# Reshaping a minibinder for a saccharopine dehydrogenase-like oxidoreductase

A lone tryptophan sits among the loops of the binding site on this target, a saccharopine dehydrogenase-like oxidoreductase from Pseudomonadota.

Target sequence: MPQHDVNADKRVLVLGAGQLGDAVLDALLPAVTQRNGAVTVIVSPASRDTHGKLRSATHQKHADAGATFIGVDLAACSTERLSRIFKPFDTVINCMGFVAGTGTQLKITRAVLHAGVRRYFPWQFGVNYDVVGKGSGQPVWDEQYDVRTLLRAQSTTEWVIISTGIFTSFLFEPAFDVVNLSANTLNALGGWDTQVTVTSPADIGRLTSAIYLHQPRIVNDVIFVAGETTSYRQLAATVEHVTQRRFSKNVFTLPALLEELRLRPDDPMLRYRVAFARGDGMWWPMRDTYNAQHAIRTQDIASWLTASI

Starting 63-residue binder: MSELDKKILELVRKSKNPAAWDVLMYLIFDGDDLEALLDSSSDGKPSEAEQRIIKAIKELLAQ

Backbone model:
């Protein structure tokens, strides 16, 4: 057997198996199984029907491939119970984000630390919260910053943060109002030279597995990945080229977005657009990404869009 | 995507309610299993988070 540190992590716990968790399992489960490890996945207690069968075909696919599925409502558990659940595992990879609710990411982090888990991948798969900071972006991102603070304040649990930008598909979500394919509209957030980093879930899964297996072992670090980093000017060109359609193009300037937010302070999508119009923390150069540095190809926006239309 | 999923997405995209944002995030990140989520036959109780999403969907549909 080759000597390397990767075989020290034989018991892996994945929290959540939605789109992110599924993508991670697609890549990670074969890699861990081939090294005689085991993957356990925590999902909702409601994930099995009354006959005990997993209701999701995607979950059943992973179970058939050897993953063990356990139903636990993580948000309802005490820190002490979560610590007992986490303690048997060498690595915890947290893929449970938006359904978890406020405070859950900090609670999971405290439970991981209290259990003394050797290695933790927090649910961070997003923007650069160190640059965004607290109070300057979407308020839910303050908890992500606080998770980073907790992890950095200790040395017992090794942590690995994977920064991905947003999902490539989010640029095309009509509620975000950057690209609306049905309306043939494109709105640049901030300005035409403002940049954004995007990564597809499939690439996030593959890169998470690669980072998990990386030798020498990545410890206490923020790893950047990207499908593409683009300006809104380049995004517009890409979208018009791929679709062969003309788009009505506008700019949502930061002053205009701030005024809208002042008038409608409870609109969560305005807070998102304000953060992306500011731009700080929303992008990083491709040359700084793990995938570029290791010659791993990722799906760019053009390829994603071509496959989606 | 089911006709139910499309109807819910339309309502969510028009709503300014923060609960609609949570439903949108669920759809984007947890896939298109809304029919499974709304199905009451399961071995265990839906999580507290899932119960919140179910409630938000039902309120949107009742408008």
């Amino acid at each position: 057997m080759p000597q390397h540190d990767v075989n020290a992590d034989k018991r892996v716990l994945v929290l959540g198996a939605g789109q992110l968790g599924d993508a991670v399992l697609d890549a990670l489960l074969p890699a861990v199984t081939q090294r005689n490890g085991a993957v356990t996945v925590i999902v909702s207690p409601a994930s099995r029907d009354t006959h005990g069968k997993l209701r999701s075909a995607t979950h059943q696919k992973h179970a058939d491939a050897g993953a063990t599925f356990i139903g636990v409502d993580l948000a309802a558990c005490s820190t002490e119970r979560l610590s007992r659940i986490f303690k048997p595992f060498d690595t915890v990879i947290n893929c449970m984000g938006f359904v978890a609710g406020t405070g859950t990411q900090l609670k999971i982090t405290r439970a991981v630390l209290h259990a003394g888990v050797r290695r933790y991948f927090p649910w961070q798969f997003g923007v650069n919260y160190d640059v965004v900071g607290k109070g300057s972006g979407q308020p839910v991102w303050d908890e992500q910053y606080d998770v980073r603070t907790l992890l950095r304040a200790q040395s017992t649990t090794e942590w690995v943060i994977i920064s991905t930008g947003i999902f490539t598909s989010f640029l095309f979500e009509p509620a975000f109002d950057v690209v609306n394919l049905s309306a043939n509209t494109l709105n640049a957030l901030g300005g035409w030279d403002t940049q954004v980093t995007v990564t597809s879930p499939a690439d996030i899964g593959r890169l998470t597995s690669a980072i998990y297996l990386h030798q020498p072992r990545i410890v206490n670090d923020v790893i950047f990945v990207a499908g593409e980093t683009t300006s809104y000017r380049q995004l517009a060109a890409t979208v018009e080229h791929v679709t062969q359609r003309r788009f009505s193009k506008n700019v949502f300037t930061l002053p205009a977005l701030l005024e809208e937010l002042r008038l409608r302070p409870d609109d969560p999508m305005l807070r998102y657009r304000v953060a992306f119009a500011r731009g700080d923390g929303m992008w990083w150069p491709m040359r700084d990404t793990y995938n570029a540095q290791h010659a791993i190809r990722t799906q760019d926006i053009a390829s994603w869009l071509t496959a989606s239309i | 995507m089911s006709e139910l999923d499309k109807k819910i997405l339309e309502l969510v995209r028009k709503s300014k309610n923060p609960a609609a944002w949570d439903v949108l995030m669920y759809l984007i990140f947890d896939g298109d299993d809304l029919e499974a989520l709304l199905d009451s036959s399961s071995d265990g109780k839906p999580s507290e988070a899932e119960q919140r999403i179910i409630k938000a969907i039902k309120e949107l549909l009742a408008q």

Structures and binding outcomes here are a prediction model's plausible guesses, not measurements. Each round alters the current lead, initially the starting binder.

## Round 1: W21M and S42P

Binder W21, in helix 2, nestles against target F170, P268, M269 and Y272; loop residue S42 has no lasting partner. With both replacements, predicted binding is weaker. M21 keeps only P268 and M269, suggesting that this patch needs the broad indole ring.

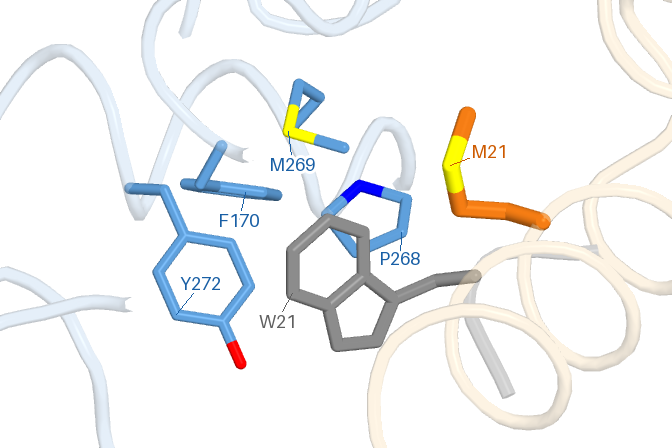
W21M beside target F170, P268, M269 and Y272, with the old side chain gray, the new orange and target residues blue. Throughout, dashed lines are the polar contacts of just the one model drawn; the description keeps to bonds found in a majority of the models.

## Round 2: K16F and A49W

Binder loop residue K16 pairs with target D267 near the like-charged R264, while A49 in helix 4 touches target V99. The variant comes out behind in the prediction. F16 rests on D267, and W49 spreads over M96, V99 and A100. The lost salt bridge may outweigh the added packing.

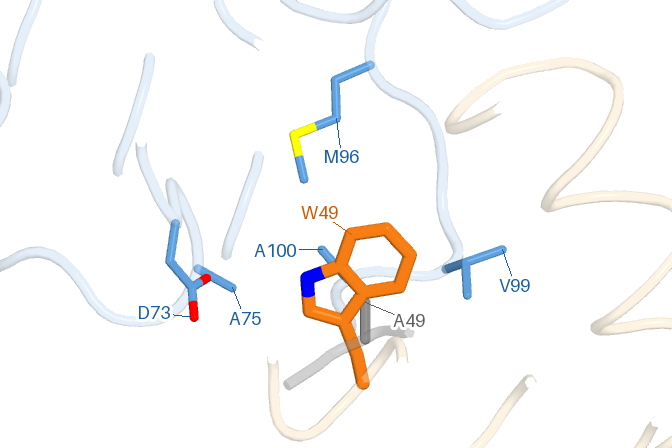
A49W with target M96, V99 and A100.

## Round 3: R13N and F29I

Binder R13, in helix 1, forms a salt bridge with target E173; F29, in helix 2, lies against target F167. Predicted binding is far weaker. N13 instead meets P174 and the A175 backbone, and I29 touches W123. Losing the charge, the ring or both probably matters.

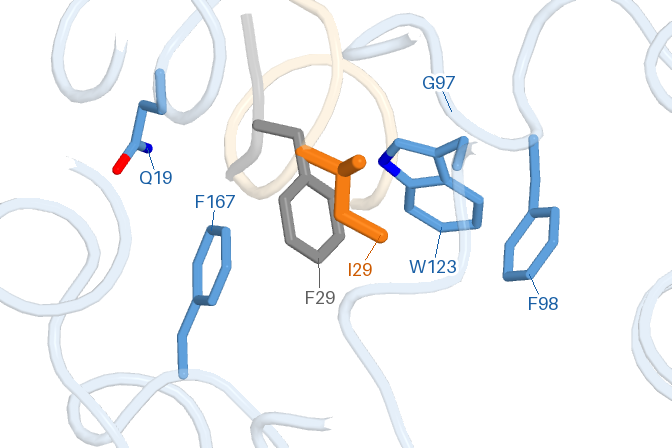
F29I with target W123 and F167.

## Round 4: D43W and R52K

Binder loop residue D43 grazes target R48, D49 and T50; R52, in helix 4, skims target V99 and G101. This pair falls far behind in the prediction. The binder cannot be placed reliably, so contacts offer no explanation.

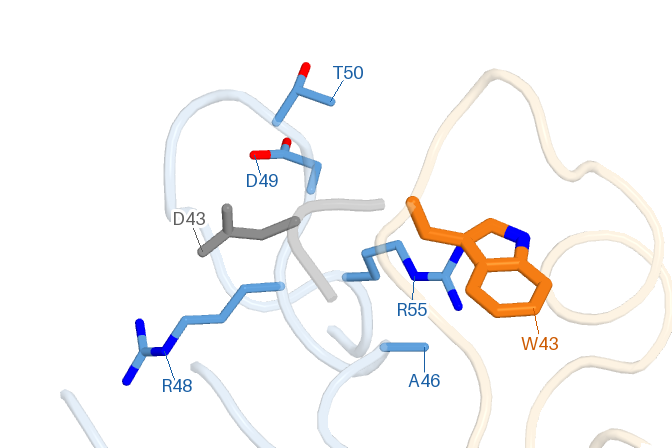
D43W laid onto the earlier design's pose, near target R48, D49 and T50.

## Round 5: E3K and E50R

Binder E3, in helix 1, has no stable contact, whereas E50 in helix 4 hydrogen-bonds to target S44. Predicted binding weakens. R50 only brushes D73 and V99, and the binder shifts, plausibly because arginine cannot replace glutamate as a hydrogen-bond acceptor.

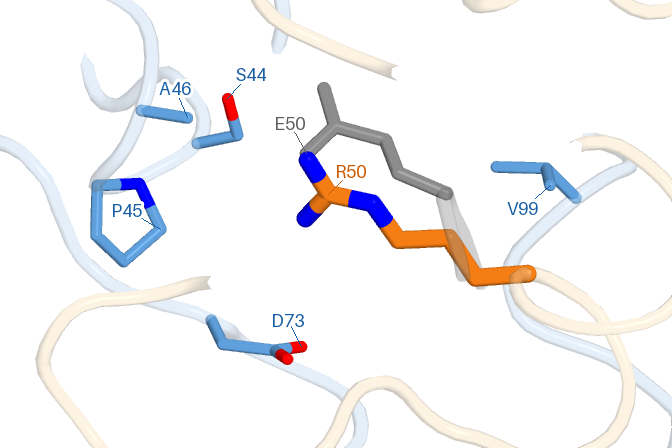
E50R with target S44, D73 and V99.

## Round 6: K16Y and D43W

In the binder's loops, K16 pairs with target D267, and D43 skirts target R48, D49 and T50. The result is much weaker predicted binding, with no dependable placement. D43W is shared with round 4, making its bulk a suspect, though it is never tried alone.

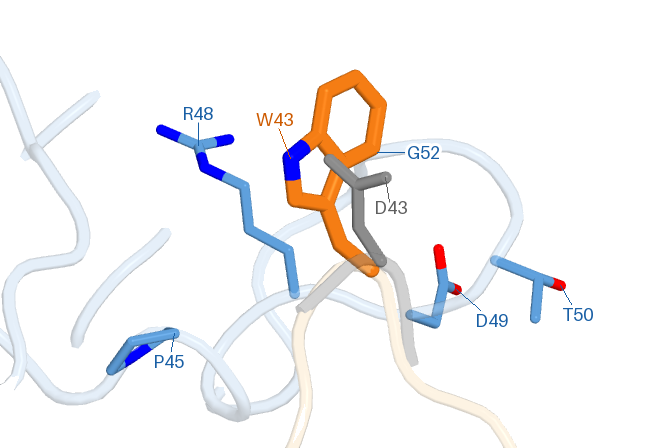
D43W with target R48, D49 and T50.

## Round 7: Y26M and I28T

In binder helix 2, Y26 touches target V99, while I28 meets target F170 and bonds through its backbone to Q19. The variant lands far behind in the prediction. Both new residues retain the packing, but the Q19 bond disappears and the binder moves. Threonine may support this helix end poorly.

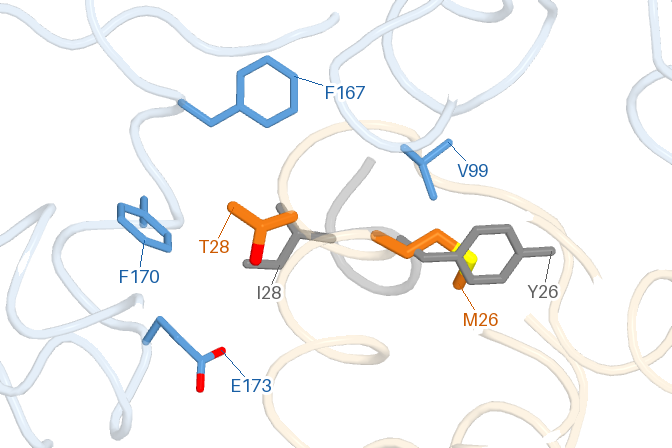
Y26M and I28T with target V99 and F170.

## Round 8: P46N and S47T

Binder loop residue P46 lightly touches target S44 and A46, and its neighbor S47 rests on target D73. This design comes out ahead in the prediction and becomes the current lead. N46 brushes A46, T47 stays on D73, and binder K45 now settles against target P45 and A46. Removing proline may let the loop fit more closely.

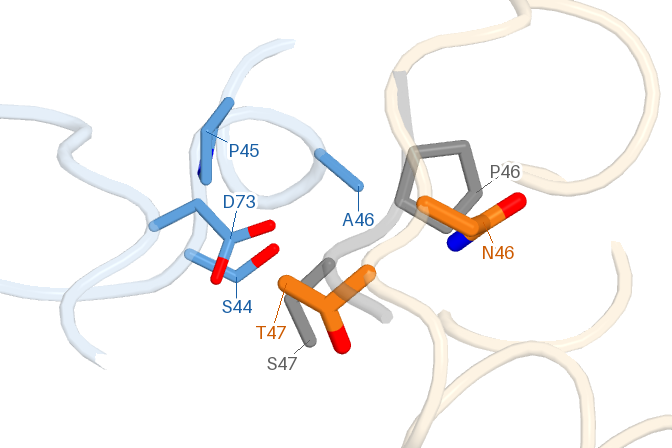
P46N and S47T with target S44, P45, A46 and D73.

## Round 9: D30E and K45G

Binder D30, in helix 2, bonds to the target's G97 backbone and touches V99; loop residue K45 lies on target P45 and A46. Predicted binding is essentially unchanged, so the current lead stays. E30 adds M96, while G45 nearly loses touch. The effects may cancel, or both be small.

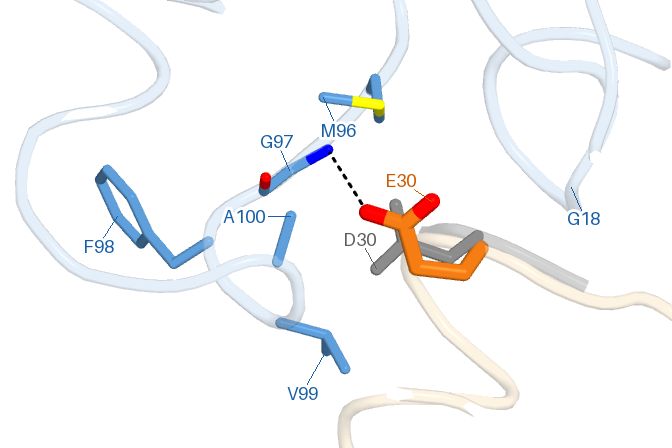
D30E with target M96, G97 and V99.

## Round 10: L24S and N46Y

Binder L24, in helix 2, leans on target E173, and loop residue N46 grazes target A46. The prediction puts this variant behind. Y46 packs against A46 and S24 hydrogen-bonds to E173, but binder R13 loses its salt bridge there, probably a poor exchange.

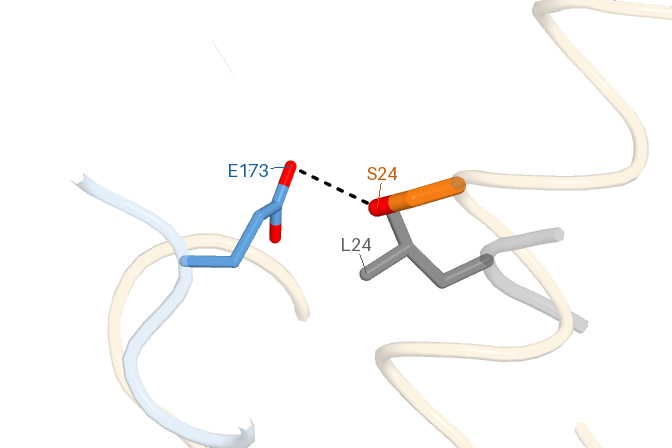
L24S with target E173.

## Round 11: L24F and T47S

Binder L24 contacts target E173, and loop residue T47 contacts target D73. The variant comes out about level in the prediction and is not kept. F24 additionally reaches F170, while S47 loosens from D73. Position 24 seems to tolerate a larger hydrophobic group.

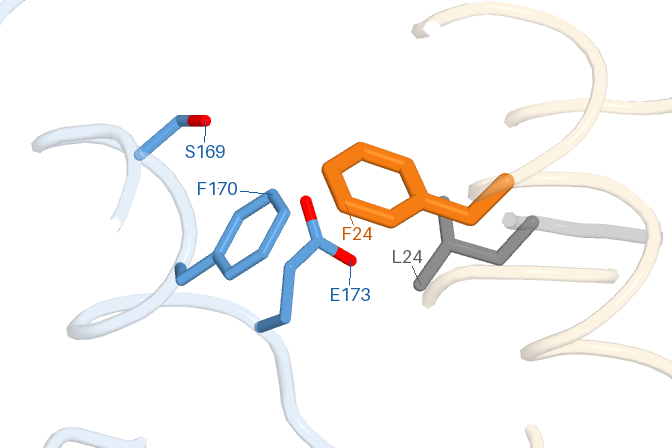
L24F with target F170 and E173.

## Round 12: I28Q and D32S

Binder I28 touches target F167 and F170, with backbone bonds to Q19 and L20; loop residue D32 hydrogen-bonds to target S56 and T58. Predicted binding is stronger, making this the current lead. Q28 gives up only F170, and S32 bonds to S56 while resting on T58. Binder L27 and F29 gain backbone bonds to target Q19 and G18, suggesting a better-seated helix end.

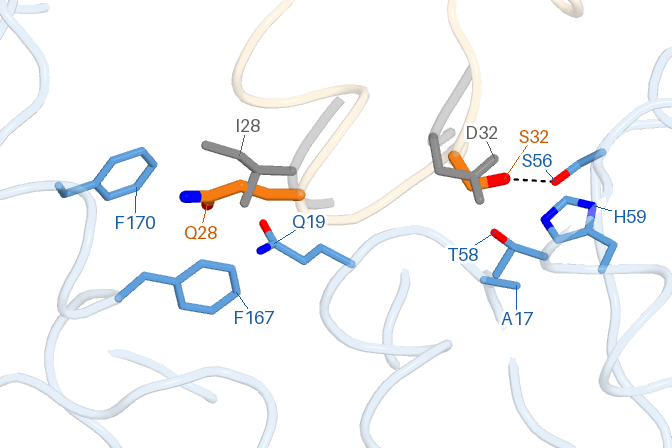
I28Q and D32S with target Q19, S56, T58 and F167.

## Round 13: R13Q and D30N

Binder R13 pairs with target E173 and touches P174; D30 now only skims target loops around G18 and G97. These replacements leave predicted binding weaker. N30 packs against V99, but Q13 hardly reaches its partners, again pointing to the salt bridge.

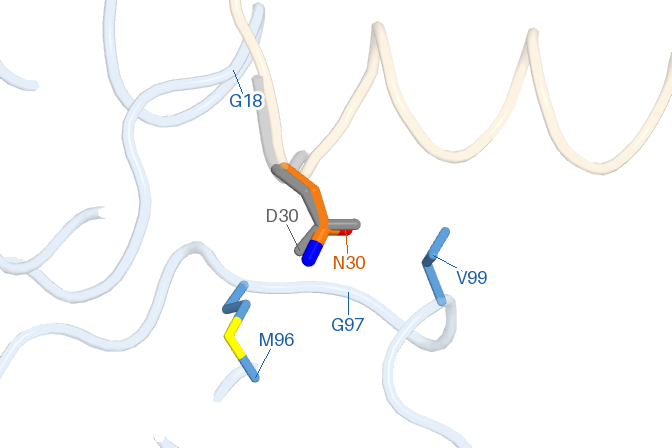
D30N with target G18, G97 and V99.

## Round 14: Q28I and G31S

Binder Q28 touches target F167 and bonds to the Q19 and L20 backbone; loop residue G31 brushes target A17 through Q19. The design drops behind in the prediction. I28 returns to F170 without those bonds, S31 stays marginal, and binder F29 and S32 lose hydrogen bonds. Either replacement could unseat the helix end.

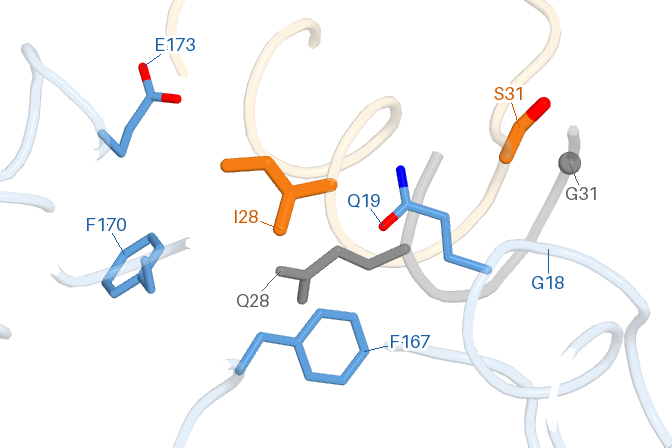
Q28I and G31S with target G18, Q19, F167 and F170.

## Round 15: A49F and E50L

In binder helix 4, A49 touches target V99 and E50 bonds to target S44. Predicted binding weakens sharply. F49 remains on V99, but L50 finds no lasting partner. The missing hydrogen bond, crowding at position 49 or both may be responsible.

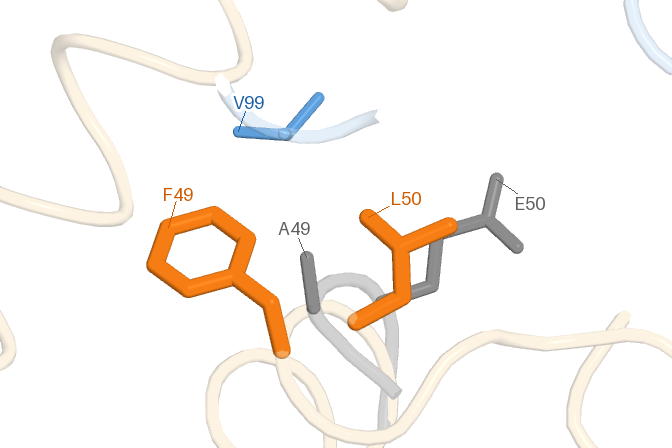
A49F and E50L near target V99, with the old binder laid onto the new pose.

## The final design

The best design comes from round 12, carries I28Q, D32S, P46N and S47T, and has far stronger predicted binding than the start, with a confidently modelled interface.

Final sequence: MSELDKKILELVRKSKNPAAWDVLMYLQFDGSDLEALLDSSSDGKNTEAEQRIIKAIKELLAQ

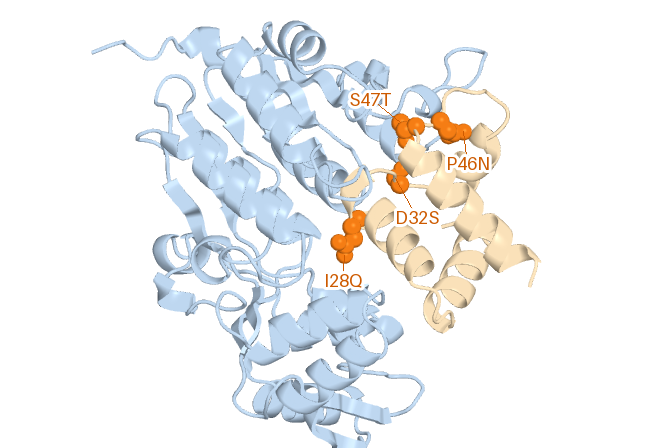
The final complex, with the target pale blue, the binder pale orange and side chains that differ from the start as orange spheres.

## What this target wants

Because replacements come in pairs, individual preferences are inferences. The predictions favor a large aromatic at binder position 21 against target F170, P268, M269 and Y272, plus arginine at 13 and a hydrophobic residue at 24 beside target E173. They favor backbone bonding from the end of helix 2 to target G18, Q19 and L20, supported by binder Q28, G31 and S32, with the F29 ring against target W123.

Further along, they favor binder N46 and T47 near target A46 and D73, a small residue at 49 on target V99, and glutamate at 50 for target S44. They disfavor tryptophan at 43, neutralizing 13, removing the rings at 21 or 29, and trading established polar contacts for bulk.